Student: The target is a DUF7674 family protein from Paenibacillus: MPEIIKLLSENRNNKLLESIFDYFEEVSNCKDDHLINSIFSVAVLEILGNDEKILRAAQEYMGPKTMQLQLEADRGLGRIR

The starting nanobody is: EVQLVESGGGLVQPGGSLRLSCAASGVTFGIYAWGWFRQAPGKGREFVATHENRRYEERTNYADSVKGRFTISRDNAGNSVYLQMNSLRAEDTAVYYCLFWLRRPGGPGGYDNYWGQGTQVTVSS

Predicted starting complex, target first:
């Protein structure tokens, strides 16, 4: 995650980030609830939500399911944006 | 330049219906997906519905709180999406946002997405 956060902080179009978030969308569409709720949500979505500037940059790359899950993670943590 | 125009919000009594519309302009390639999200006062933004235009299959998803009451649809010929909201309840009061996704041209990659400004829906006696 540190490299992804660094790339997002640079606030410019990035082909590596496009590929990463395309992969995140594949993971988001996985039907394994444990993977989504325990691993992907904690390891990726909550970390992306720690800084509003980073989250706004990340949302520009998010597909539909990743966007849904990100907002669910924010609400689960009591984050109001 | 890409623009979104939202309409259809307003004040309605419980049990009533509203139809929200969102039209995109300035789009040079096909829209991959549409979404509706909402934000009630003092709460975080909440997922409502998505319509995904997959290669061989359309897919819709709804939040549990709106299933059976809300229907997302799109204009096959145009760049518009709709949210039909039936059996409205006080808890549906929120600012409703539309957004859409484009696949970047030239193969697999990330998504460009665009948000509307929001339209107020108020459900009150």
């Amino acid at each position: 995650m540190p490299e992804i956060i660094k790339l997002l902080s640079e606030n410019r179009n990035n082909k590596l980030l496009e590929s990463i978030f395309d992969y995140f969308e594949e993971v988001s569409n996985c039907k394994d609830d444990h993977l989504i709720n325990s691993i992907f949500s904690v390891a990726v979505l909550e970390i992306l939500g720690n800084d509003e500037k980073i989250l706004r940059a990340a949302q520009e790359y998010m597909g539909p399911k990743t966007m849904q899950l990100q907002l669910e993670a924010d609400r689960g943590l009591g984050r109001i944006r | 330049e890409v623009q979104l125009v939202e309409s259809g919000g307003g004040l309605v009594q419980p049990g009533g219906s509203l139809r929200l519309s969102c039209a995109a302009s300035g789009v040079t390639f096909g829209i991959y997906a549409w979404g509706w999200f909402r934000q009630a006062p003092g709460k975080g933004r909440e997922f409502v519905a998505t319509h995904e235009n997959r290669r061989y299959e359309e897919r819709t998803n709804y939040a549990d709180s709106v299933k059976g009451r809300f229907t997302i649809s799109r204009d096959n010929a145009g760049n518009s999406v709709y949210l039909q909201m039936n059996s409205l309840r006080a808890e549906d009061t929120a600012v409703y946002y539309c957004l859409f996704w484009l696949r970047r041209p030239g193969g697999p990659g990330g998504y460009d997405n665009y948000w509307g400004q929001g339209t107020q829906v108020t459900v009150s006696s």

All structures and binding outcomes here are computed, not measured.

What does Y32W in the binder's CDR1 do, numbering each chain sequentially?

Tutor: It comes out level in the prediction. Either ring rests against the target's P64, and the larger one finds no new partner. The starting design remains the incumbent.

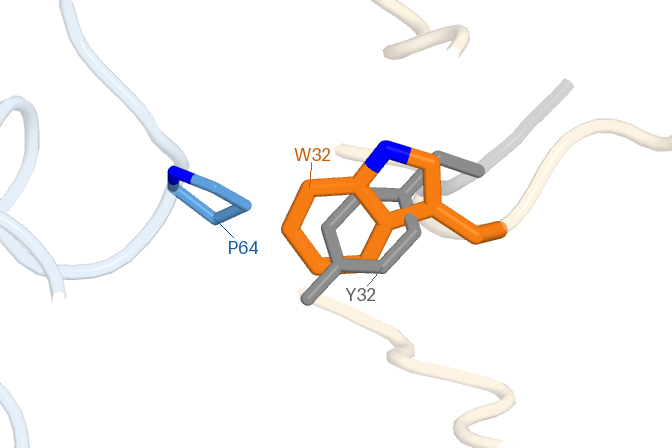
Y32W beside the target's P64, with the old side chain gray, the new one orange and target residues blue. These views use one predicted model apiece and draw its polar contacts as dashes; some don't hold up in repeat predictions, and the text doesn't count them.

Student: What about R54Y with Y56D, in CDR2?

Tutor: The pair comes out ahead in the prediction and becomes the incumbent. R54 had no stable partner, whereas Y54 lies against the target's N29. Position 56 makes no lasting contact either way. Some contacts elsewhere go, including binder R45 against target L71. The new ring is a plausible source of the gain, but the edits are not separated.

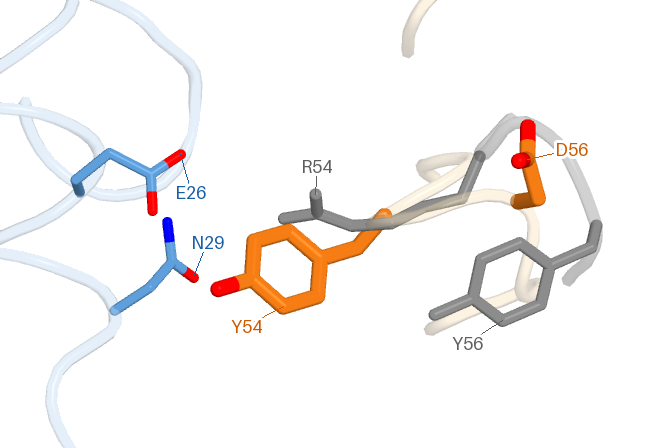
R54Y and Y56D, with the target's E26 and N29.

Student: And G109A, in CDR3?

Tutor: The prediction has it about even, so G109 stays. Glycine grazes the target's E18, and alanine only brushes E18 and D22.

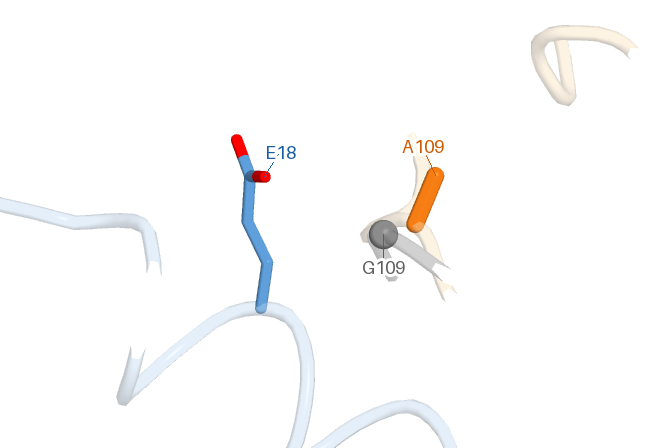
G109A near the target's E18.

Student: How do Y54N and R55E fare together?

Tutor: They tie with the incumbent and are not kept. N54 gives up the packing on target N29, and position 55 has no steady partner before or after. Meanwhile binder E52 settles against target P64, and binder N61 hydrogen-bonds to target Q68, which may offset the loss.

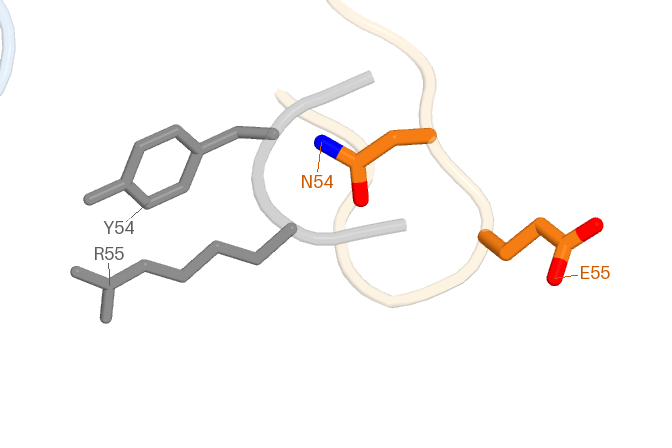
Y54N and R55E, with the old binder laid onto the new pose and no target residue close enough to draw.

Student: What happens with R59P, in CDR2?

Tutor: The prediction hardly moves, and R59 stays. Proline cannot make arginine's hydrogen bond to the target's N29, and binder Y54 also leaves that residue. The contacts don't explain why this costs so little.

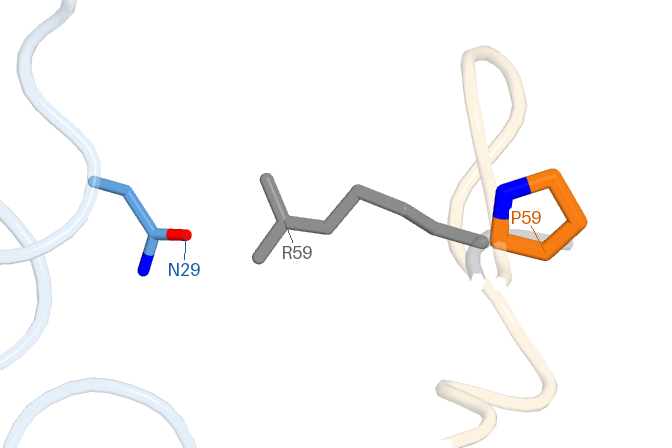
R59P with the target's N29.

Student: And G109S?

Tutor: This variant finishes level, leaving the incumbent in place. Where glycine only skimmed the target's E18, S109 makes a backbone hydrogen bond to target D22. An extra hydrogen bond need not be a net gain, since polar groups give up water to form it.

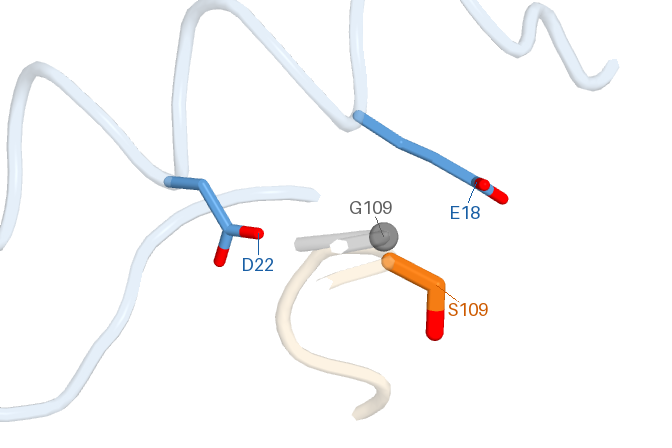
G109S with the target's E18 and D22.

Student: What about E52F in CDR2, together with G109R?

Tutor: In the prediction they come out ahead, and both are carried forward. E52 held a negative charge near the target's E25. F52 removes that pairing and packs against target N29 and P64. Binder R59 gains a hydrogen bond to N29's backbone, though it now sits near the target's like-charged K31, and binder N61 bonds to target K65. R109 only grazes target E18 and D22, so trading repulsion for packing at 52 seems the likelier cause, though it is not isolated.

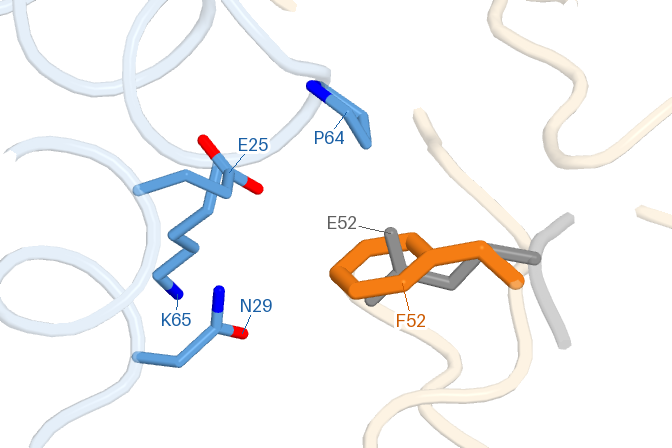
E52F among the target's E25, N29, P64 and K65.

Student: How does Y54T compare?

Tutor: It falls far behind in the prediction, so Y54 stays. Threonine loses the packing on the target's N29. Also gone are the incumbent's salt bridge from binder R55 to target E26, R59's bond to the N29 backbone and N61's bond to K65. The ring may now help seat the whole loop. Replacing it in the earlier Y54N variant cost little, so its value seems to depend on its neighbors.

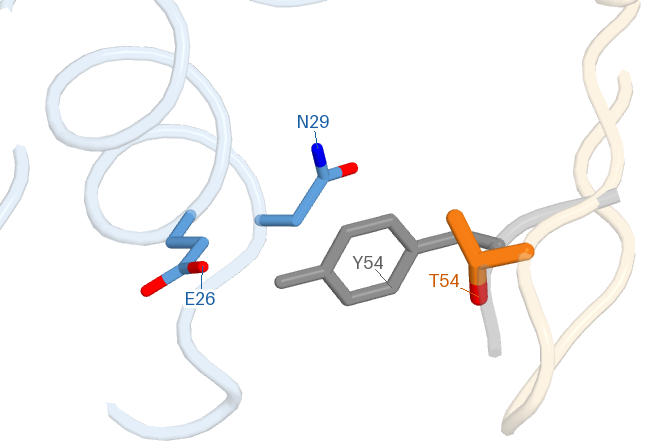
Y54T with the target's E26 and N29.

Student: And T50I with Y54D, both in CDR2?

Tutor: That variant comes out behind and is set aside. I50 presses against the target's Q68, which threonine only brushed. But D54 and binder F52 both lose touch with target N29, and the R55 salt bridge goes. An aspartate may be unwelcome near the target's acidic E26, although the two edits cannot be judged separately.

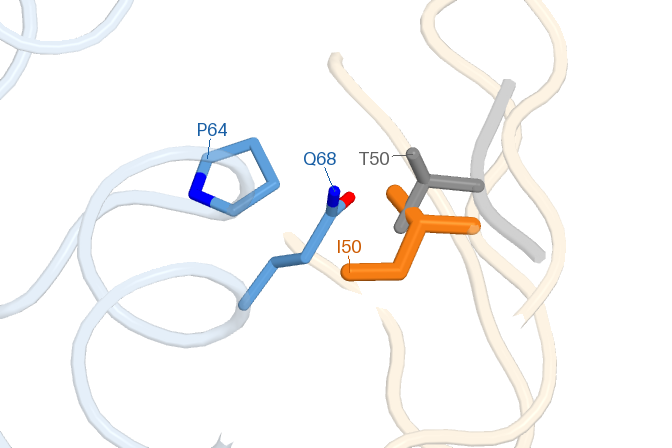
T50I with the target's P64 and Q68.

Student: What do R55H and R109Y do?

Tutor: They draw level in the prediction, and the incumbent holds. H55 loses the salt bridge to target E26, while Y109 lies against target D22, which arginine only skimmed. The effects may cancel, or neither may matter much.

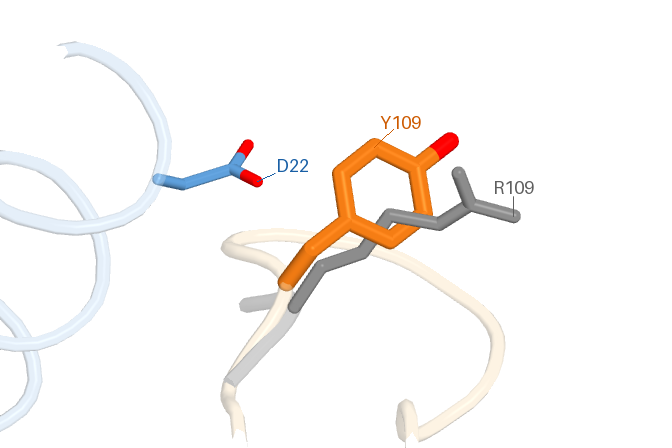
R109Y beside the target's D22.

Student: What about Y54L?

Tutor: The prediction puts it behind, so tyrosine is retained. Leucine still packs against the target's N29, but binder R59 loses its hydrogen bonds to that residue. In this version of the loop, hydrophobic bulk alone seems not to be enough. Tyrosine's flat shape or its hydroxyl may help position the neighbors.

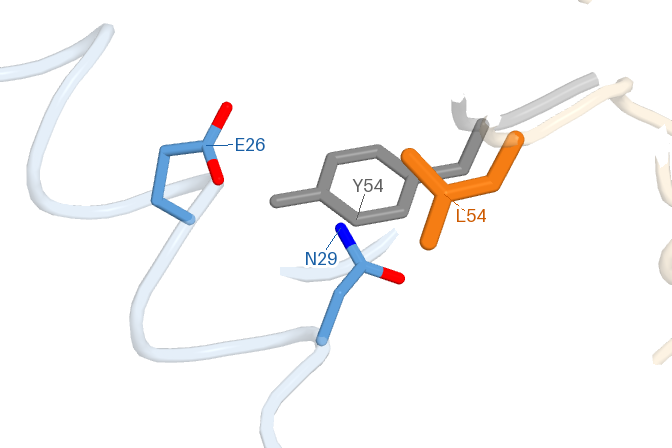
Y54L with the target's E26 and N29.

Student: And F52Y?

Tutor: It comes out ahead in the prediction and takes over as incumbent. The ring keeps its packing on the target's N29 and P64 and adds a hydrogen bond to N29. The edit adds only a hydroxyl, which suggests that a ring with a polar tip suits this spot between an amide and a proline.

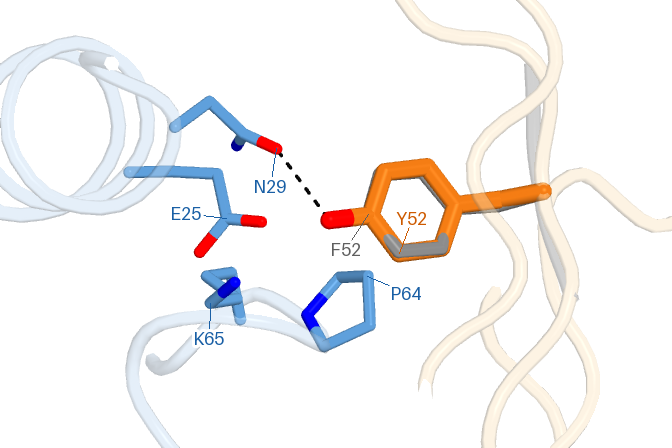
F52Y among the target's E25, N29, P64 and K65.

Student: How about Y52R, with R104P in CDR3?

Tutor: Together they land far behind, and neither is kept. R52 still hydrogen-bonds to target N29 but loses the ring's packing on N29 and P64. Binder Y54, R55 and R59 shed contacts too. P104 escapes arginine's closeness to the target's positive K15, but forfeits its salt bridge with target E18. Either edit could be responsible, or both.

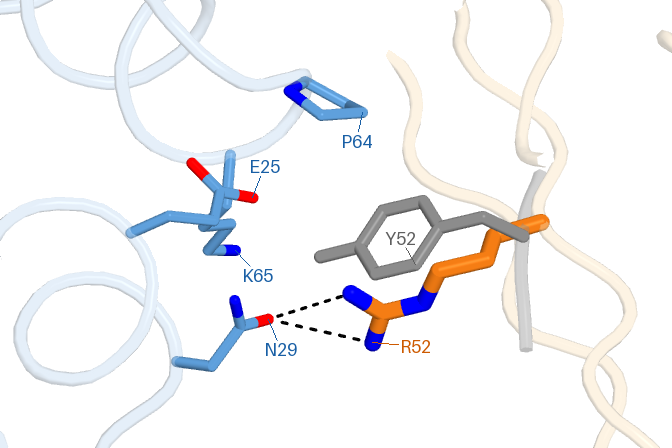
Y52R among the target's E25, N29, P64 and K65.

Student: What does L99A do, at the base of CDR3?

Tutor: The prediction places it ahead, making it the new incumbent. Leucine only grazed the target's M67, alanine has no steady contact, and binder N61 loses its bond to target K65. These contacts don't explain the gain. A smaller side chain might let the neighbors settle better, but that is a guess.

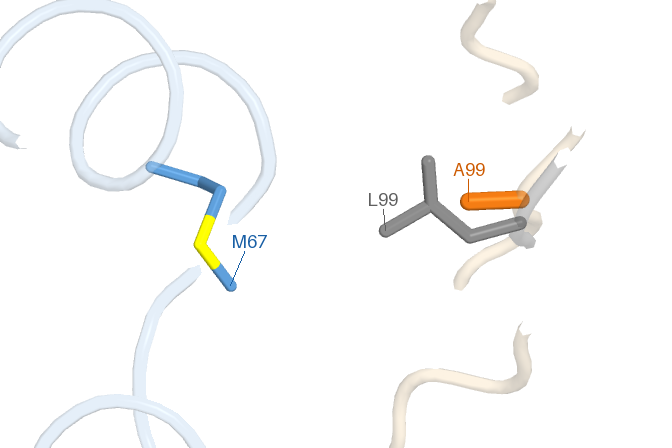
L99A near the target's M67.

Student: And Y52G with R59H?

Tutor: This pair comes out behind in the prediction, so the incumbent stands. Glycine loses the hydrogen bond to target N29 and the packing on N29 and P64. H59 drops the bond to N29's backbone, along with the like-charge pairing with target K31. New contacts, binder Y54 on target E26 and binder N61 with target Q68, apparently don't compensate. Since R59P was tolerated earlier, the missing ring is the stronger suspect, though that was in a different background.

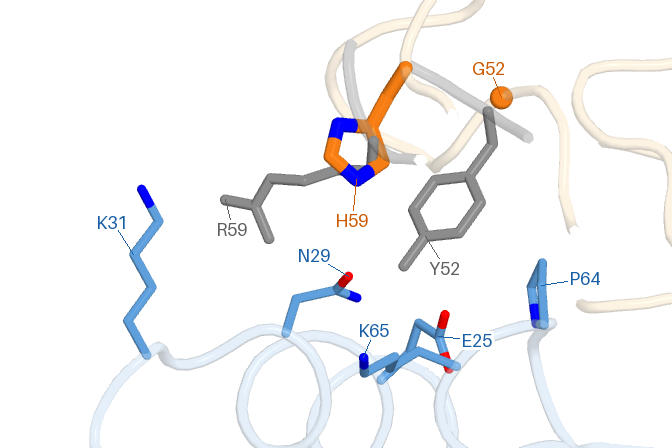
Y52G and R59H with the target's E25, N29, K31, P64 and K65.

Student: What about A33K, in CDR1?

Tutor: It ends up far behind in the prediction and is dropped. A33 sits against the target's P64, whereas the lysine variant yields no reliable pose, so its contacts cannot be read. A long, charged side chain probably doesn't fit there.

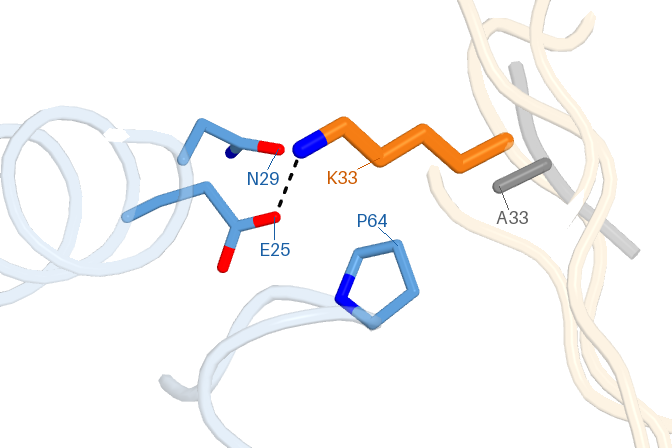
A33K with the target's E25, N29 and P64.

Student: Which design is best overall?

Tutor: The one carrying E52Y, R54Y, Y56D, L99A and G109R. It comes out far ahead of the start in the prediction, with moderate confidence in its modelled interface.

Its sequence is: EVQLVESGGGLVQPGGSLRLSCAASGVTFGIYAWGWFRQAPGKGREFVATHYNYRDEERTNYADSVKGRFTISRDNAGNSVYLQMNSLRAEDTAVYYCAFWLRRPGGPRGYDNYWGQGTQVTVSS

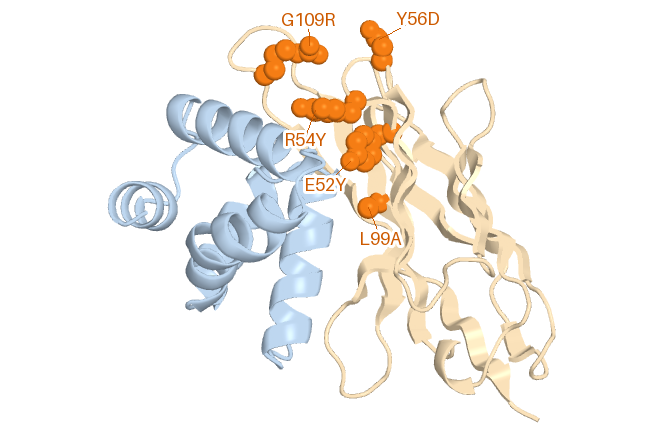
The whole final complex, with the target pale blue, the binder pale orange and side chains that differ from the start as orange spheres.

Student: So what does this target want from a binder?

Tutor: The predictions favor a binder that surrounds the target's P64, with Y32, A33, Y52, W101 and Y111, and covers target M67 and L71 with framework residues such as F37. Binder R103 and R104 pair with the target's acidic D22 and E18. Much of this is never varied, so its importance is inferred from contacts alone.

The clearest preferences are in CDR2, facing target N29. They favor a ring at 52, best as tyrosine, and another tyrosine at 54 once that ring is present. Alanine is preferred to leucine at 99, while 109 tolerates several side chains and tryptophan at 32 adds nothing.

The predictions argue against lysine at 33 and against threonine or leucine at 54 alongside an aromatic 52. Less certainly, because those edits come in pairs, they discourage acids at 52 or 54 near the target's E25 and E26, and giving up the ring at 52.